# Reshaping a nanobody against a DUF6188 family protein

The surface this nanobody covered was a spread of β-strands and their connecting loops on a DUF6188 family protein from Intrasporangium, mixing aromatic, polar and charged side chains. All structures and outcomes here came from a predictive model, and real binding may differ.

Target: MIPSLSDKVLEIAKLDFALMLWTEDNWQITLAGDAVIRRPDHVAERVDTTAQEDQPPESVRALIGRKITGLSVSDRGDLTLSLDDIVIECPVGVDYESWQLNGPRGEIIVCGPGGRLTEWGPRRD

Starting nanobody: QVQLVESGGGLVQPGGSLRLSCAASGFDFSFYNLGWFRQDPGKEREFVAALIFNGDTTAYADSVKGRFTISRDNAKNTLYLQMNNPKPEDTAVYYCARLVMLLPAASRSRRNYWGQGTQVTVSS

Computed backbone of the complex, before any changes:
Amino acid sequence: MIPSLSDKVLEIAKLDFALMLWTEDNWQITLAGDAVIRRPDHVAERVDTTAQEDQPPESVRALIGRKITGLSVSDRGDLTLSLDDIVIECPVGVDYESWQLNGPRGEIIVCGPGGRLTEWGPRRD
Amino acid sequence: QVQLVESGGGLVQPGGSLRLSCAASGFDFSFYNLGWFRQDPGKEREFVAALIFNGDTTAYADSVKGRFTISRDNAKNTLYLQMNNPKPEDTAVYYCARLVMLLPAASRSRRNYWGQGTQVTVSS
């Protein structure tokens, strides 16, 4: 079950062999596929998720402080994350995991090669 | 300069116990998923256990569930694997990992950082 992340605010963004995003309430979104950031009045901006950069590109830094307005996963496993008018896309790959979600109640969803989803959690309280 | 250094491996009797340690440095230990993998010679690395960044969530391979426990000490930047009731099939080199992804396919990617491994041998 894909969680709704609407209204959550991105607090931290890193480029460390994946585009890694954390919300203020401890969700983690990890994009390891061919991620693209689409912003108004910009050419589509490919994120090099094979890179490690202590200071990430401006397109990644611009995500910090933004509110999530939508999260969807296609039948094929492609992830789309919306932050108002910014859209981040992470298509499913064939060789490696493309994205992962981790949540504060122990939610784990991993999109494996070819779009196969593996899920753990949440914890029971 | 992420570093992960495993220790605590060795020879253990079936039904005994052994605790592996992994000293971590060069990153904010509490922000990353951490895990243990193991590898037999000539085989792919196999997932053993993971602990996600939010602290209390663990995942275990079915083959070790109920016998092994993953834990961490953030004050010491140290990850642990408590191995209770080990079996001969648990004999392997055990690797500590800082993980981007939890699934085994990520184990061959530079996306994860790995220690050099520690040998565990369960005597027959």
């Amino acid at each position: 079950m894909i969680p709704s992340l609407s209204d959550k605010v991105l607090e931290i963004a890193k480029l460390d062999f994946a585009l890694m995003l954390w919300t203020e309430d401890n969700w983690q979104i990890t994009l390891a596929g061919d991620a693209v950031i689409r912003r108004p009045d910009h050419v589509a901006e490919r994120v090099d998720t094979t890179a490690q950069e202590d200071q990430p590109p401006e397109s990644v830094r611009a995500l910090i402080g933004r509110k999530i307005t939508g999260l969807s996963v296609s039948d094929r496993g492609d992830l789309t994350l919306s932050l108002d008018d910014i859209v981040i896309e992470c298509p499913v790959g064939v060789d490696y995991e493309s994205w992962q979600l981790n949540g504060p109640r122990g939610e784990i969803i991993v999109c494996g090669p070819g779009g196969r989803l593996t899920e753990w959690g949440p914890r029971r309280d | 300069q992420v570093q992960l250094v495993e220790s605590g491996g060795g020879l253990v009797q079936p039904g005994g116990s052994l605790r592996l340690s992994c000293a971590a440095s060069g990153f904010d230990f509490s922000f990353y998923n951490l895990g243990w993998f193991r590898q037999d010679p000539g085989k792919e690395r196999e997932f053993v256990a993971a602990l996600i960044f939010n602290g209390d969530t663990t995942a275990y391979a079915d083959s070790v569930k109920g016998r092994f426990t993953i834990s961490r000490d953030n004050a010491k930047n140290t990850l642990y694997l408590q191995m209770n009731n080990p079996k001969p099939e648990d004999t392997a080199v055990y690797y500590c990992a800082r993980l981007v992804m939890l699934l085994p396919a990520a184990s061959r990617s530079r996306r994860n950082y790995w220690g050099q491994g520690t040998q565990v041998t369960v005597s027959s």

Numbering runs sequentially along each chain, without an antibody scheme. Every swap was in the binder, and each variant was compared with the parent sequence, the best design up to that point.

## 1. F53M+R108K

With F53M+R108K applied, predicted binding stayed flat. In CDR2, Met53 kept the old ring's contacts with the target's Trp22 and Gln28 but not Asn26 or Asn102. In CDR3, Lys108 met target Tyr96, where arginine had found no steady partner. Gains and losses may have cancelled, and neither swap was kept.

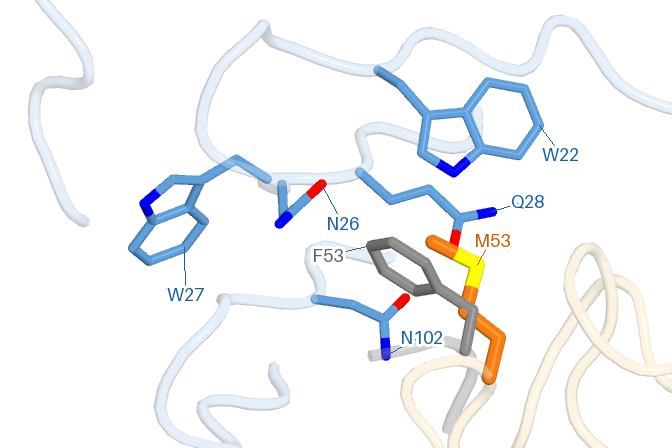
F53M near target Trp22, Asn26, Gln28 and Asn102, with the old side chain gray, the new one orange and target residues blue. In every panel, a dashed line is a polar contact in that particular model; the description keeps to bonds found in a majority of the models.

## 2. F31R+P104M

Modelling F31R+P104M suggested better binding. In CDR1, Arg31 lay against target Ile12, as phenylalanine had. Pro104 had only grazed target Glu97, whereas Met104 rested on it and made a backbone hydrogen bond, perhaps helped by the amide hydrogen that proline lacks. Both swaps were carried forward, their contributions unresolved.

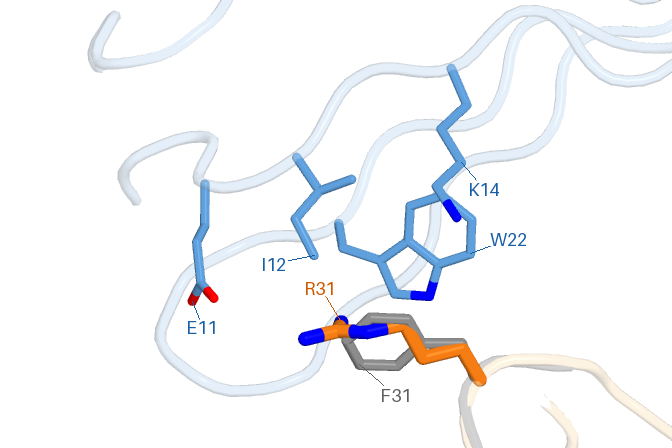
F31R beside target Glu11, Ile12, Lys14 and Trp22.

## 3. R108L

The binder with R108L was a stronger predicted hit than its parent. Arg108, which by now touched target Tyr96, gave up a backbone hydrogen bond there, but leucine nestled against both Tyr96 and Glu97. Binder Ala105 and Arg111 also gained hydrogen bonds to this loop. A compact, nonpolar side chain probably seated CDR3 better, and Leu108 stayed.

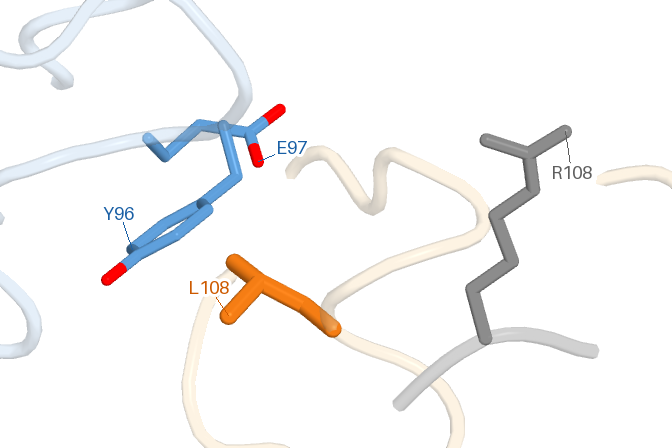
R108L at target Tyr96 and Glu97, with the old binder laid onto the new pose.

## 4. F53Q+L102F

For F53Q+L102F, computed affinity increased. Gln53 kept the contact with target Gln28 but let go of Trp22 and Asn26. Phe102 preserved leucine's backbone hydrogen bond to target Gln100 and its place against Ile108 and Trp120. A ring could suit that hydrophobic patch, though the contacts did not explain the gain. Both swaps joined the parent sequence.

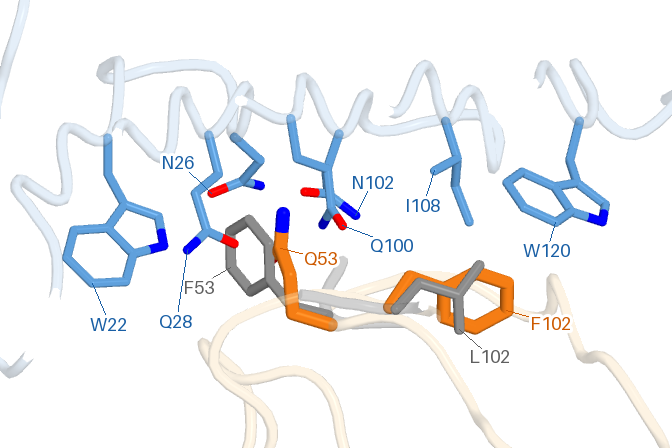
F53Q and L102F among target Trp22, Gln28, Gln100, Ile108 and Trp120.

## 5. M101N+Y113F

Once M101N+Y113F was applied, expected binding fell sharply. Met101 had stretched across target Thr30, Glu97, Trp99 and Gln100, while the shorter, polar asparagine reached only Glu97. Phe113 still touched target Phe17 but lacked the hydroxyl for tyrosine's hydrogen bond to Asp16. Either loss could have mattered, and the pair was dropped.

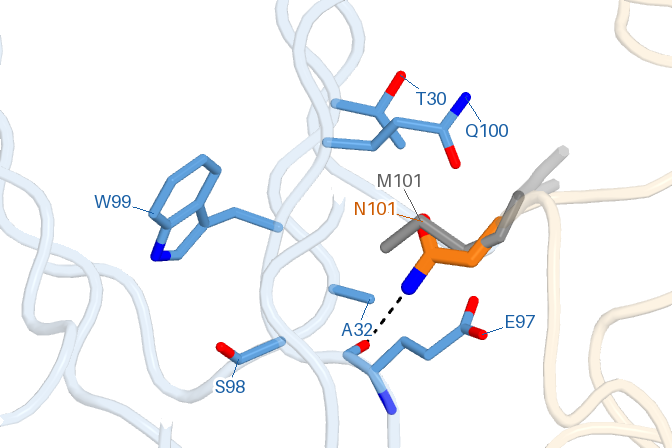
M101N near target Thr30, Glu97, Trp99 and Gln100.

## 6. Y32L+F102M

Modelling Y32L+F102M suggested essentially unchanged binding. Leu32 lost tyrosine's hold on target Met20 and Trp22, but binder Phe27 picked up Lys14 and Trp22, possibly compensating. Met102 reproduced phenylalanine's contacts. The parent sequence stood.

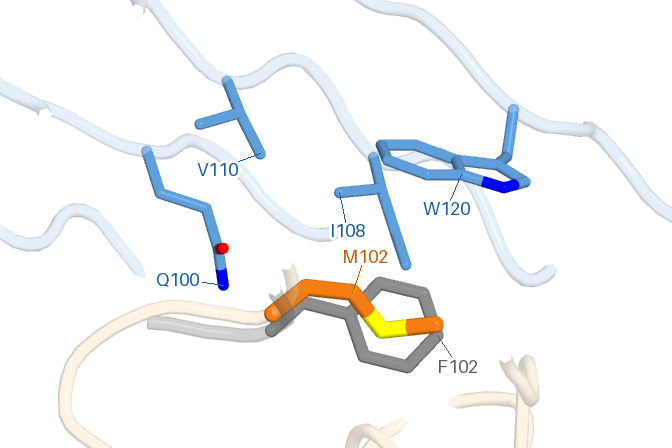
F102M beside target Gln100, Ile108, Val110 and Trp120.

## 7. D56L

D56L gave a stronger predicted hit. Asp56 had formed a salt bridge with target Arg123; leucine instead leaned on Arg105 and Gly106, and binder Asn54 gained a hydrogen bond to the backbone of target Pro104. Exposed salt bridges often contribute little, so a closer fit to this loop may have been worth more. Leu56 was kept.

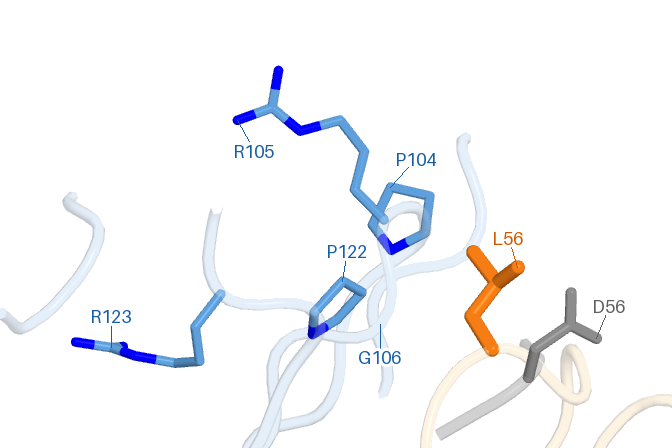
D56L near target Pro104, Arg105, Gly106 and Arg123.

## 8. I52R+L108I

With I52R+L108I, modelled affinity dropped steeply. Ile52 had sat against target Asn102 and Gly106. Arginine reached the backbone of Gly103 and Glu107, but binder Gln53 and Asn54 lost their own hydrogen bonds to the target backbone, suggesting crowding. Ile108 retained target Tyr96 without leucine's Glu97 contact. Neither swap survived.

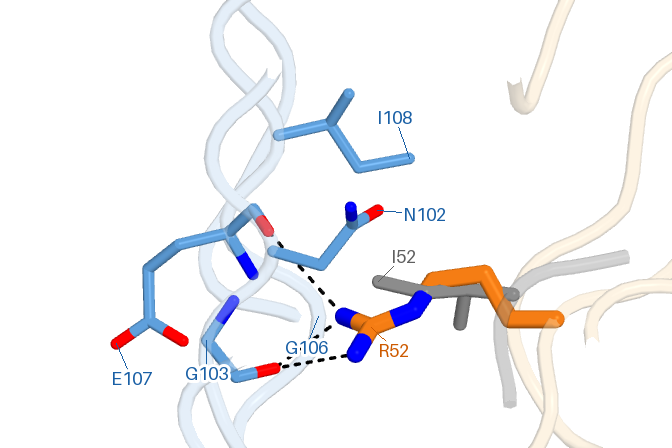
I52R among target Asn102, Gly103, Gly106, Glu107 and Ile108.

## 9. R111A

When R111A was applied, predicted binding went down. Arg111 had hydrogen-bonded to target Tyr96 and the backbone of Phe17, Ala32 and Thr49, while alanine merely brushed Phe17. Binder Arg110 partly filled in, yet Leu108 lost its target contacts. The long arginine apparently anchored this end of CDR3, and it remained.

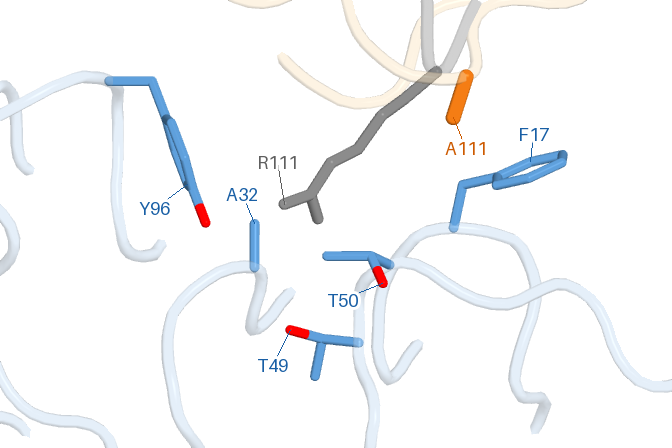
R111A near target Phe17, Ala32, Thr49, Thr50 and Tyr96.

## 10. M101F+M104S

Modelling M101F+M104S pointed to about the same binding. Phe101 covered methionine's partners, target Glu97, Trp99 and Gln100, and added Ala32 and Ser98. Met104 by now only skimmed Glu97, as did serine. The wider footprint brought no evident benefit, so the parent sequence stayed.

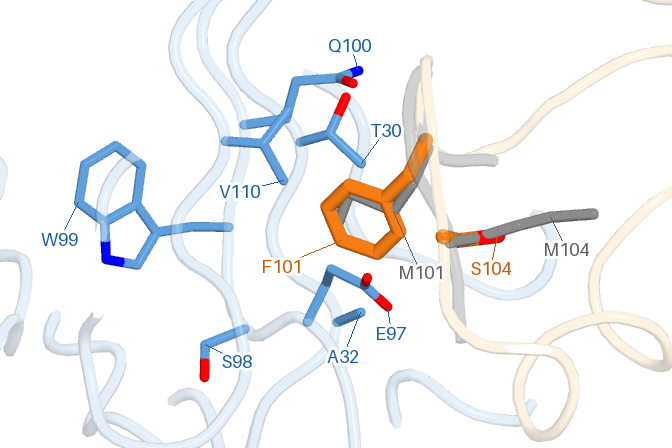
M101F and M104S around target Ala32, Glu97, Ser98, Trp99 and Gln100.

## 11. Q53L+F102Y

The binder with Q53L+F102Y was a much weaker predicted hit. Leucine touched target Asn102 but could not make glutamine's hydrogen bonds to it and the Asn26 backbone, and binder Asn54 lost its bonds too. Tyr102 kept phenylalanine's contacts, though its hydroxyl may have sat poorly in a hydrophobic patch. Both were discarded.

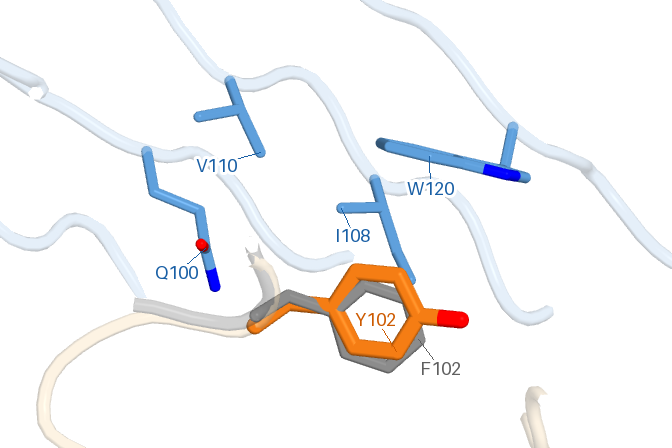
F102Y against target Gln100, Ile108, Val110 and Trp120.

## 12. R98Y+F102Y

For R98Y+F102Y, expected affinity decreased greatly. The model could not place the binder reliably, leaving no new contacts to interpret. Replacing Arg98 removed the charge behind its salt bridge with target Asp16, but Tyr102, also present in the previous variant, was equally suspect. The parent sequence was retained.

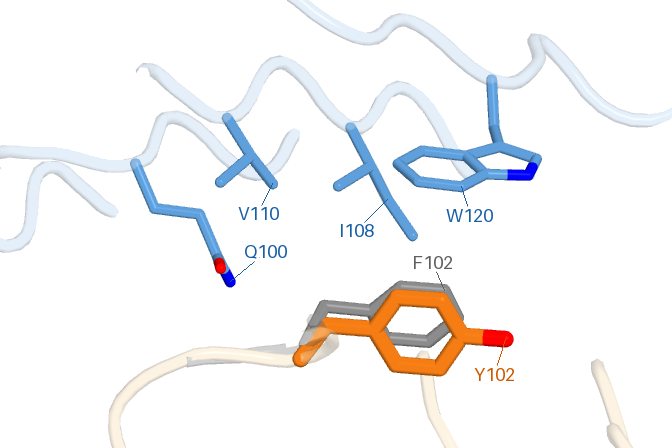
F102Y with target Gln100, Ile108, Val110 and Trp120.

## 13. T57Y+M101S

With T57Y+M101S applied, computed binding fell a long way. Tyr57 kept threonine's hydrogen bond to the target's Gly106 backbone and spread onto Ile108 and Arg123, while binder Ile52 lost its contacts. Ser101 hydrogen-bonded to target Glu97 but abandoned Trp99 and Gln100, echoing asparagine at this position. Neither swap was kept.

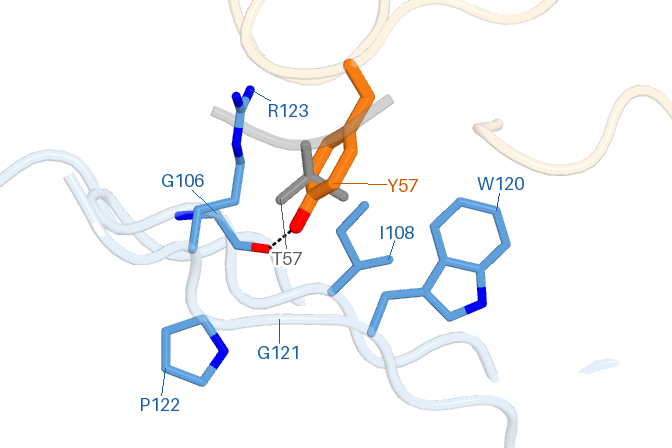
T57Y near target Gly106, Ile108, Trp120 and Arg123.

## 14. I52N+M104S

Modelling I52N+M104S suggested improved binding. Asn52 traded isoleucine's contacts for a light touch on target Gly103, Gly106 and Ile108, and Ser104 remained peripheral. Binder Gln53 settled against target Asn102 and Leu56 against Arg123, while Val100 gained a backbone hydrogen bond to Gln100. Those last two gains had also appeared in variant 10, so the contacts left the improvement largely unexplained. Both swaps were carried forward.

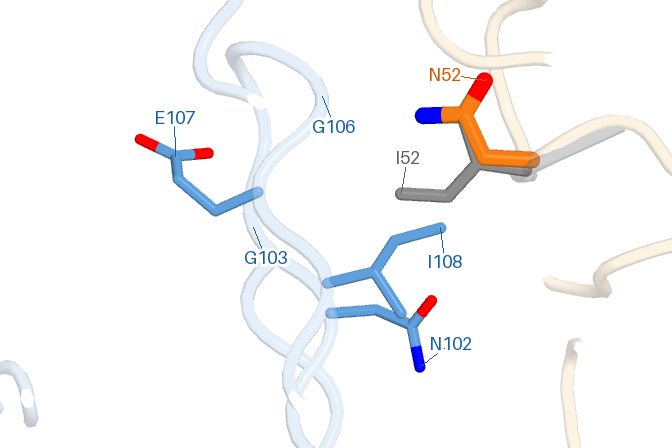
I52N beside target Asn102, Gly103, Gly106 and Ile108.

## 15. T57N+R98T

T57N+R98T produced a far weaker predicted hit. Asn57 kept the bond to target Gly106 and added others to Gly121 and Arg123, but lost threonine's contact with Ile108. Thr98 found no steady partner, and the Asp16 salt bridge vanished. That loss was a plausible cause, though it was not isolated. The pair was dropped.

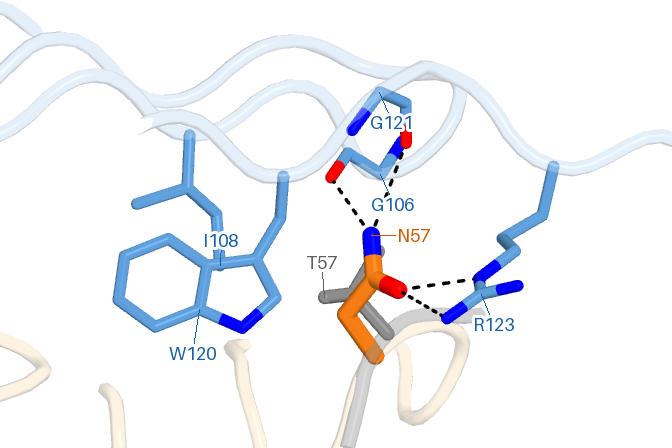
T57N among target Gly106, Ile108, Trp120, Gly121 and Arg123.

## What this target wants

Variant 14 was the best design overall, with a confidently modelled interface and far better predicted binding than the start. It carried F31R+I52N+F53Q+D56L+L102F+P104S+R108L.

Final nanobody: QVQLVESGGGLVQPGGSLRLSCAASGFDFSRYNLGWFRQDPGKEREFVAALNQNGLTTAYADSVKGRFTISRDNAKNTLYLQMNNPKPEDTAVYYCARLVMFLSAASLSRRNYWGQGTQVTVSS

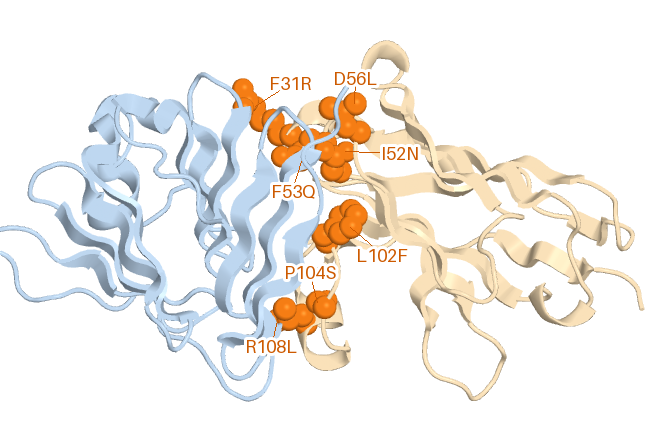
The final complex, with the target pale blue, the binder pale orange and side chains differing from the start as orange spheres.

The predictions favored a CDR3 with a hydrophobic core and polar anchors. The core used methionine or phenylalanine at 101 over target Trp99 and Gln100, phenylalanine or methionine at 102 against Ile108 and Trp120, and leucine at 108 on Tyr96 and Glu97. Arg111 was the best-supported anchor, while Arg98 and Tyr113 engaged target Asp16.

In CDR2, the model favored leucine at 56 by the target's Arg105 loop, alongside modestly sized polar residues: Asn52, Gln53, Asn54 and Thr57. In CDR1, Arg31 paired with target Glu11, and it and Tyr32 lay against Trp22.

The clearest thing to avoid was trimming Arg111. Short polar residues at 101, tyrosine at 102, arginine at 52 and replacements for Thr57 or Arg98 also accompanied large predicted losses, though always with a second swap. Overall, the predictions favored side chains that fitted without costing their neighbors' contacts.